Researcher: An arginine on one of the target's helices sits among side chains from both antibody chains. The target is a response regulatory domain-containing protein: MVGSRPMEILLVDDSRGDARLVKEALREEAPLDTLHHVIDGVEAMAFLHRNGAYADKPRPDIVLLDLNMPKMDGREVLRAIKSDPSLKTIPVVTLTTSTQREDVDYCYSTGVNAFISKPVNLDDFIHTVRQFKQFWLSVATLPHPHAA

The starting antibody Fv, numbered sequentially along each chain, is: VH: EVQLQESGPSLVKPSQTLSLTCSVTGDSIEIWYWSWIRKFPGNKLEYMGYIGEFGRTDYHPSLKSRISITRDTSKNQYYLQLNSVTTEDTATYYCASDDINVWGAGTTVTVSS VL: DIVLTQSPATLSVTPGDSVSLSCRASQSVDLHLHWYQQKSHESPRLLIKYISYRVSGIPSRFSGSGSGTDFTLSINSVETEDFGMYFCQQSLGDIFTFGGGTKLEIK

Structure prediction before any mutation:
Amino acid sequence: MVGSRPMEILLVDDSRGDARLVKEALREEAPLDTLHHVIDGVEAMAFLHRNGAYADKPRPDIVLLDLNMPKMDGREVLRAIKSDPSLKTIPVVTLTTSTQREDVDYCYSTGVNAFISKPVNLDDFIHTVRQFKQFWLSVATLPHPHAA
Amino acid sequence: EVQLQESGPSLVKPSQTLSLTCSVTGDSIEIWYWSWIRKFPGNKLEYMGYIGEFGRTDYHPSLKSRISITRDTSKNQYYLQLNSVTTEDTATYYCASDDINVWGAGTTVTVSS
Amino acid sequence: DIVLTQSPATLSVTPGDSVSLSCRASQSVDLHLHWYQQKSHESPRLLIKYISYRVSGIPSRFSGSGSGTDFTLSINSVETEDFGMYFCQQSLGDIFTFGGGTKLEIK
Repeated sequence: MVGSRPMEILLVDDSRGDARLVKEALREEAPLDTLHHVIDGVEAMAFLHRNGAYADKPRPDIVLLDLNMPKMDGREVLRAIKSDPSLKTIPVVTLTTSTQREDVDYCYSTGVNAFISKPVNLDDFIHTVRQFKQFWLSVATLPHPHAA
Repeated sequence: EVQLQESGPSLVKPSQTLSLTCSVTGDSIEIWYWSWIRKFPGNKLEYMGYIGEFGRTDYHPSLKSRISITRDTSKNQYYLQLNSVTTEDTATYYCASDDINVWGAGTTVTVSS
Repeated sequence: DIVLTQSPATLSVTPGDSVSLSCRASQSVDLHLHWYQQKSHESPRLLIKYISYRVSGIPSRFSGSGSGTDFTLSINSVETEDFGMYFCQQSLGDIFTFGGGTKLEIK
């Protein structure tokens, strides 16, 4: 009902395949939302700080974050976001292959807004992404883009 | 709706550079991934590479030394440049969107002296 | 490099026959296996995505199955418009790869 406004989503995931699957799941329900994909934490921080090639890109409304990535992994990205006064109000939700309890505990202690593990089968994966979209992008009220 | 159209020469001589243009309508090439794919006379398909959001590229390992994919966002076009072609590069060349969900019609390029 | 091996290379059938096309990956591709059809003088057309998810508008006689490294495209009761090339494609890697194709032809 409420809030079908176009949203800017930053997906941080080193798998182009999983990113494509996320895009497919979102496209069927909200074709106006923009999904931006970066492949590691270094690119994620450059995007969030609007450095270099990302200088003209929008501030994301929400970050969808994988933990296991090369260079700067998702745990480091989460910490960097939540320790930065200009970024910490951006919701961060994991979508990760990890099911480890210590990762769940770490992320919540660091300030993650939700922890979602990637389902192993297609139907559950699609359903999970659609539930993420429904709650975070249609039901929840997100911070104003300039709140940084 | 998204539409892609390839343009460029149909005949290129060995050792020259093959240059093709993909013109895109209905979507912005500044977002997500845009690809070049070719089909050889024996009906084999090869994913040549992509240009992604913010201009990031990657290429098939066998082509890395001689391929370049670039773009002009003001024209909503992206380009293939394949250097030092041989007769083995004779193929139908396609551009494709959304990680190959929508394809251009293809353009056949013959490499021959 | 993820290699996809399709078999058979050619499958000659009579309309009404049911067929299965095989695709074998050199390593697990998880969910990231897709099937394309290419008819003469046309661009490839996506039939099945993510192993078994039929694209909207594709007839129900097409179905996909498999897991791990072994995947199958099934066509129940082949129709005359189904003749052509069929390719599997993986999208797990940063650079996608295609199988060598199976030609479905009239007997």

What surrounds that arginine?

Modeller: Heavy Y33, Y47 and Y50 and light D94 and F96 all meet it, at target position R16. Nearby, the light chain covers target L21 and L122, while the heavy chain reaches the strand carrying target H37. All structures and verdicts here come from computation, not from measured affinities.

Researcher: The first mutant combines heavy I31L and R56I. I31 has no steady contact, and R56, in CDR-H2, rests on target I39. How is predicted binding affected?

Modeller: It drops sharply, so the start remains the current lead. Heavy L31 makes no steady contact either, and I56 lies against target E43 instead. A greasy side chain may suit that acidic neighbour poorly, though either mutation could be responsible.

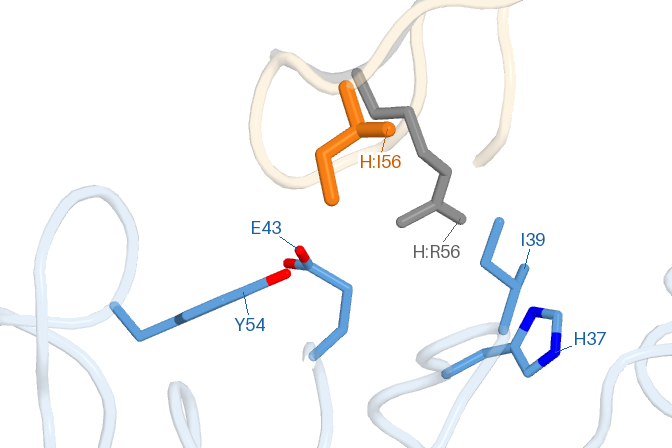
Heavy R56I near target I39 and E43, with the old side chain gray, the new one orange and the target's residues blue. The close-ups each come from a single predicted structure, whose polar contacts are dashed; a bond that most other predictions lack is treated as absent in the text.

Researcher: Are heavy N101D and light L31F likely to make it stickier? N101, in CDR-H3, has no steady partner, and L31, in CDR-L1, touches target N121 and L122.

Modeller: Yes, likely stickier, and this becomes the current lead. Heavy D101 forms a salt bridge with target R27, and light F31 spans target L21 and L122. Both the charge pair and the broader hydrophobic cover could help.

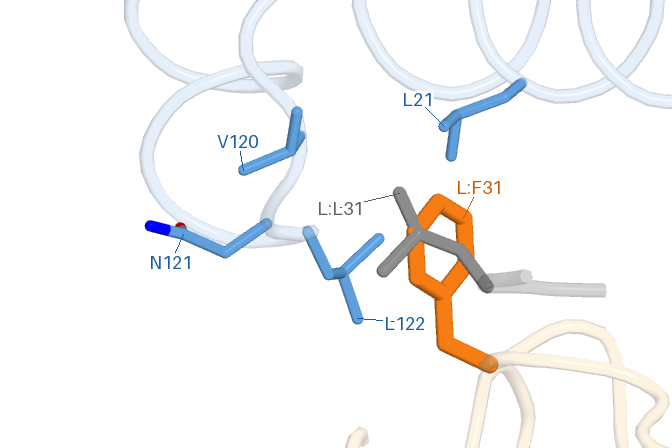
Light L31F beside target L21, N121 and L122.

Researcher: Heavy D98, in CDR-H3, pairs with target R16 and R20, and light F31 covers those leucines. Does the antibody attach better with heavy D98M and light F31L?

Modeller: No, it is predicted to attach far less well, and the current lead stays. The pose shifts, heavy M98 has only a backbone hydrogen bond to target R20, and light L31 leaves target L21. Removing an acid from between arginines is plausibly costly.

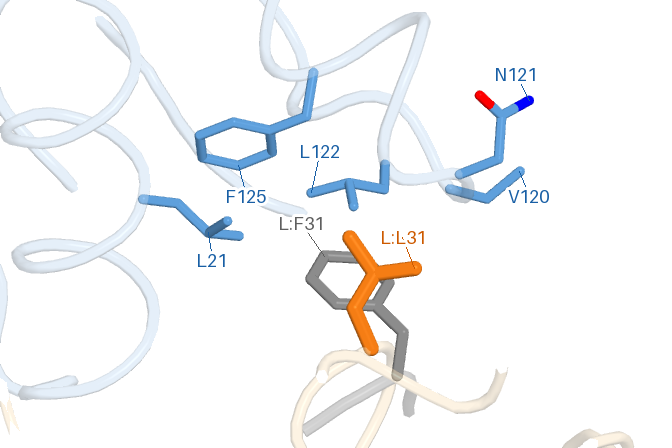
Light F31L near target L21, V120 and L122, with the old binder laid onto the new pose.

Researcher: Are light Y53Q and D94F bad news for binding? Y53, in CDR-L2, touches target L122 and hydrogen-bonds to D123. D94, in CDR-L3, has a backbone hydrogen bond to target R16.

Modeller: The prediction is neutral, so neither is kept. Light Q53 only grazes the target, while F94 keeps the backbone bond and lies against target D14, R16 and I39. A gain and a loss may cancel.

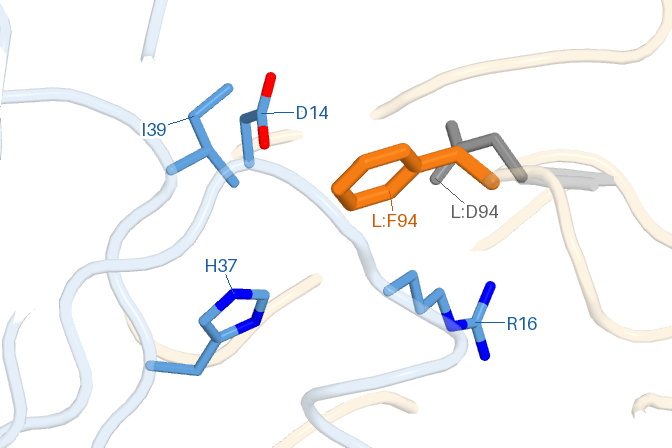
Light D94F among target D14, R16 and I39.

Researcher: Is light Y53H with F96P an upgrade? Y53 still meets target L122 and D123, and F96, in CDR-L3, leans on target R16 and R20.

Modeller: Yes, a predicted upgrade, and the new current lead. Light H53 keeps target L122 but not the bond to D123, P96 hardly reaches the arginines, and heavy D98 loses its salt bridge to target R20. These thinner contacts don't explain the gain.

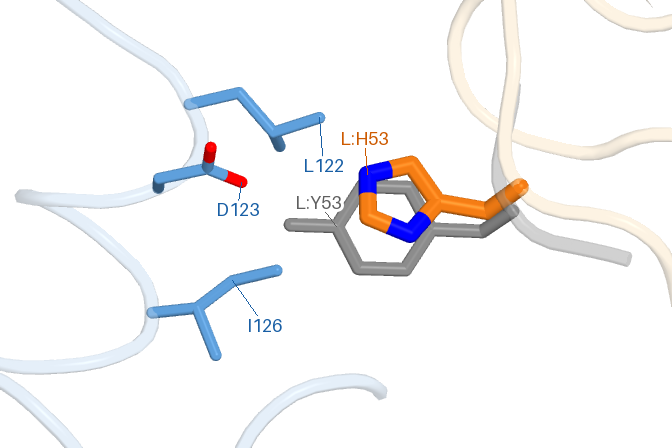
Light Y53H near target L122 and D123.

Researcher: In what direction would heavy F54Y and light F31I move binding? F54, in CDR-H2, nestles against target V38, F47, Y54 and K57, and F31 against target L21, N121 and L122.

Modeller: Downward in the prediction, so the current lead holds. Heavy Y54 trades target F47 and K57 for E43, and light I31 loses target N121. The added hydroxyl may suit that largely hydrophobic niche poorly, and isoleucine offers less surface than phenylalanine.

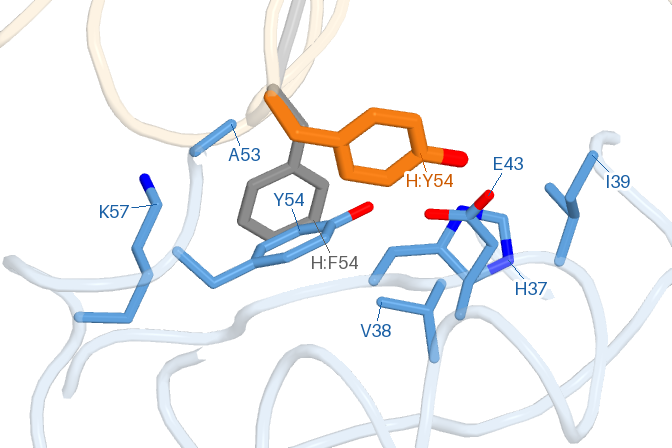
Heavy F54Y near target V38, E43, Y54 and K57.

Researcher: Heavy W32, in CDR-H1, lies across target A19, K23, L35 and H37. How does binding respond to heavy W32F, again with light F31I?

Modeller: Computed binding goes down, and both are dropped. Heavy F32 keeps those partners and adds target R20, while light I31 again loses target N121. The shared F31I is a suspect, but the smaller ring at heavy 32 may also fit less snugly.

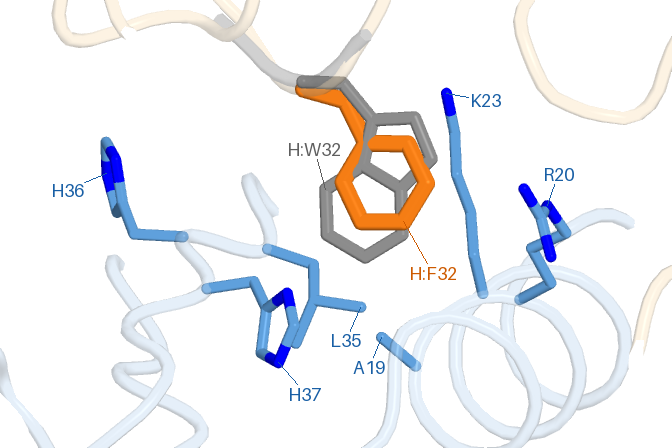
Heavy W32F against target A19, K23, L35 and H37.

Researcher: Would light Y50A and P96Y make it stickier? Y50, in CDR-L2, covers target L21, E24 and L122, while P96 just brushes target R16 and R20.

Modeller: No, likely far less sticky, leaving the current lead in place. Light A50 retains only target L122, and Y96 rests on target R16. Alanine probably uncovers part of the leucine patch, though restoring a ring at light 96 could also cost something.

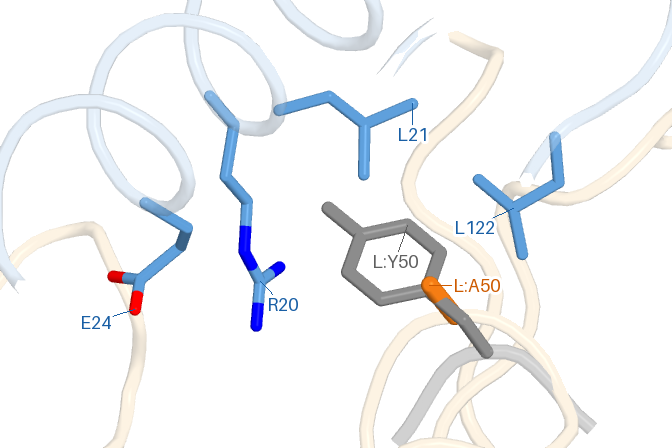
Light Y50A near target L21, E24 and L122.

Researcher: Does it attach better with heavy I31F and light S91A? I31 now touches target T34 and H36. S91, in CDR-L3, contacts target R20, including a backbone hydrogen bond.

Modeller: No, it is modelled about as before, so the current lead stands. Heavy F31 touches only target T34, and light A91 keeps the backbone bond, which needs no hydroxyl. Heavy D98 regains target R20 as heavy D101 loses target R27, perhaps an even trade.

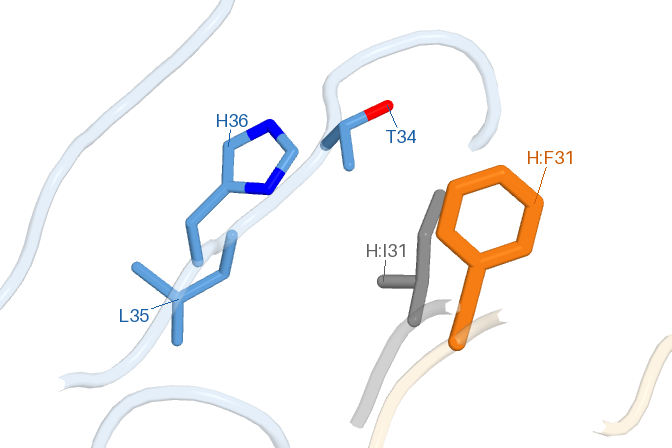
Heavy I31F beside target T34 and H36.

Researcher: Are heavy Y33F and F54Y bad news? Y33, in CDR-H1, lies against target R16 and H37 and hydrogen-bonds to the latter. F54 occupies its niche by target F47.

Modeller: Yes, predicted binding suffers badly, and neither is carried forward. Heavy F33 keeps target R16 but loses H37, having no hydroxyl to bond with. Heavy Y54 gains a hydrogen bond to target H36, evidently not enough to rescue the pair.

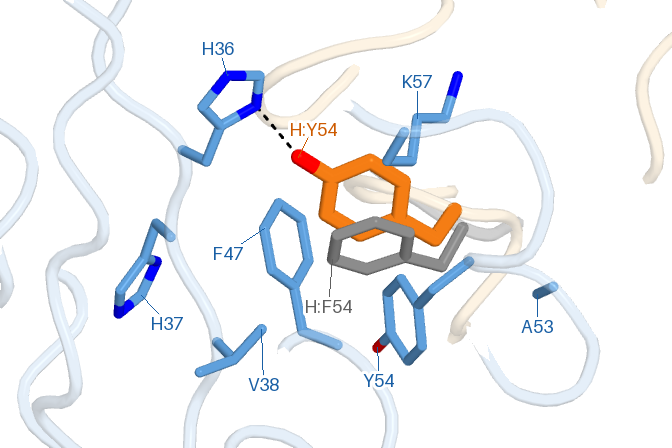
Heavy F54Y among target H36, F47, Y54 and K57.

Researcher: Is heavy I31S with light F31L an upgrade? The isoleucine touches target T34 and H36, and the phenylalanine target L21, N121 and L122.

Modeller: More of a predicted sidegrade, so the current lead is unchanged. Heavy S31 has no steady contact, and light L31 gives up target L21. Leucine seems tolerable here, which hints that heavy D98M drove the earlier large drop, although the backgrounds differ.

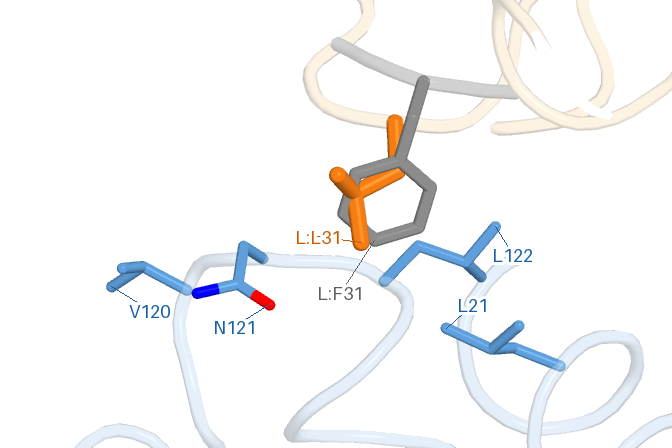
Light F31L beside target L21, N121 and L122.

Researcher: Which way does binding move if heavy I31S comes with heavy E53Q instead? E53, in CDR-H2, hydrogen-bonds to target H36 and forms a salt bridge with target K57.

Modeller: Upward in the prediction, making this the current lead. Heavy Q53 hydrogen-bonds to the backbone of target L35 and H37, while S31 barely reaches the target. An amide can both donate and accept hydrogen bonds, which suits a strand edge, though serine may contribute too. Heavy D98 also regains target R20, while heavy D101 loses target R27.

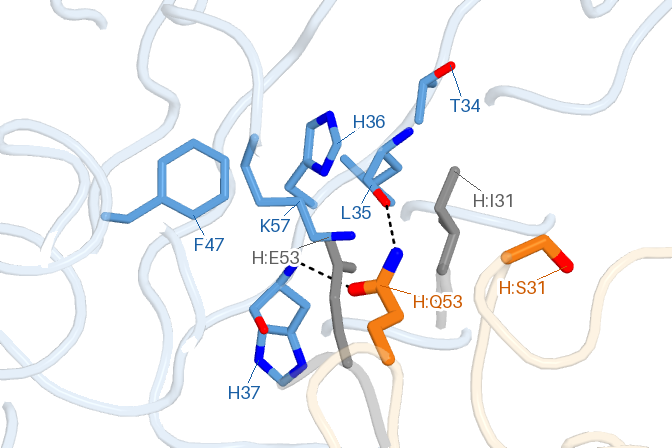
Heavy E53Q and I31S along target T34, L35, H36 and H37.

Researcher: How is binding affected by heavy Y33S and light S91D? Y33 holds target R16 and H37, and S91 now only skims target G17 and R20.

Modeller: It is expected to go down, so the current lead stays. Light D91 gains a salt bridge with target R20, but heavy S33 hardly touches target R16 and loses H37. Serine's hydroxyl is probably on too short a side chain to replace tyrosine's.

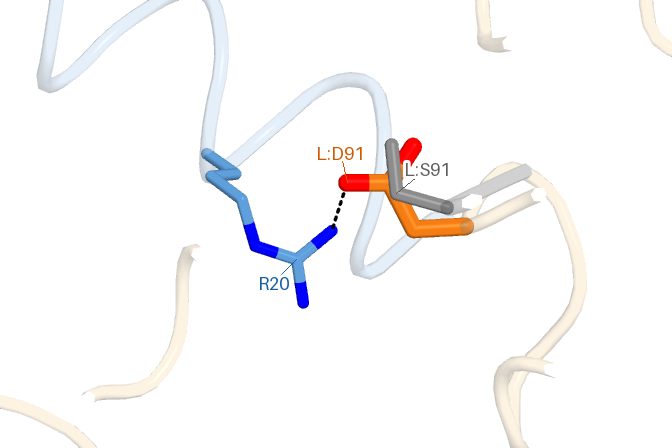
Light S91D beside target R20.

Researcher: Are heavy Y33E and light Y50D likely to make it stickier? Y33 has the same partners, and Y50 covers target L21 and L122.

Modeller: No, likely less sticky, and both are discarded. Heavy E33 forms a salt bridge with target R16 but loses H37. Light D50 leaves target L21 and sits near target E24, where like charges probably repel.

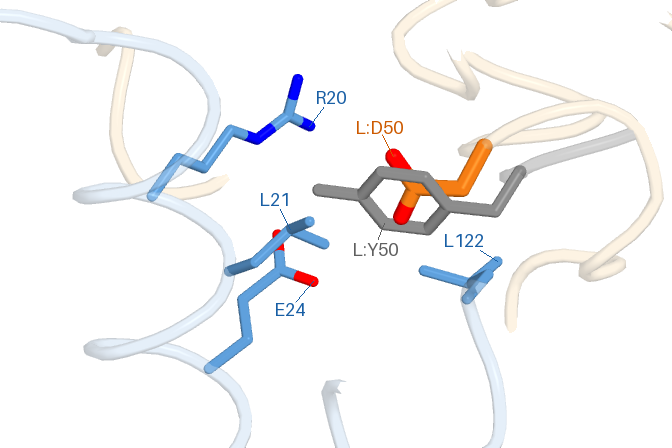
Light Y50D near target L21, E24 and L122.

Researcher: Which design is best overall?

Modeller: The one carrying heavy I31S, E53Q and N101D with light L31F, Y53H and F96P. Its modelled interface is confident, and it is predicted to bind far better than the start: VH: EVQLQESGPSLVKPSQTLSLTCSVTGDSIESWYWSWIRKFPGNKLEYMGYIGQFGRTDYHPSLKSRISITRDTSKNQYYLQLNSVTTEDTATYYCASDDIDVWGAGTTVTVSS VL: DIVLTQSPATLSVTPGDSVSLSCRASQSVDFHLHWYQQKSHESPRLLIKYISHRVSGIPSRFSGSGSGTDFTLSINSVETEDFGMYFCQQSLGDIPTFGGGTKLEIK

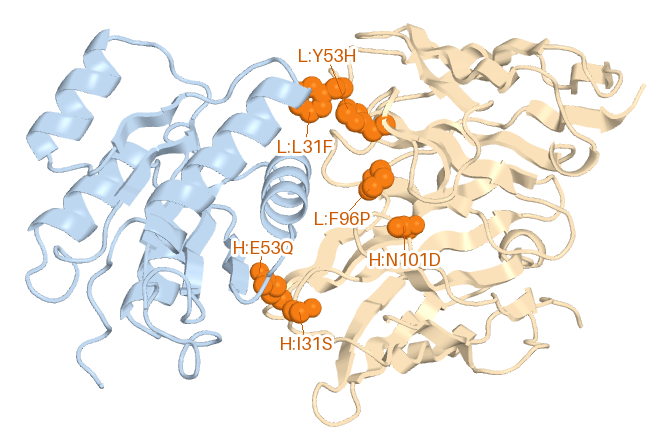
The final complex, target pale blue and binder pale orange, with side chains that differ from the start as orange spheres.

Researcher: What does this target want from a binder?

Modeller: Mutations came in pairs, so individual preferences are inferences. Around target R16 and R20, the predictions favor an acid at heavy 98 and tyrosine at heavy 33, whose hydroxyl also reaches target H37. Along that strand they favor tryptophan at heavy 32 and glutamine at heavy 53, with phenylalanine at heavy 54 against target F47 and arginine retained at heavy 56. Over target L21 and L122, they favor tyrosine at light 50 and phenylalanine at light 31, though leucine can serve at the latter. Light 96 needs no ring, and heavy 31 accepts varied sizes.

They argue against tyrosine at heavy 54, isoleucine at light 31, an acid facing target E24, and giving up the heavy 33 or light 50 tyrosine, even when a new salt bridge comes in exchange.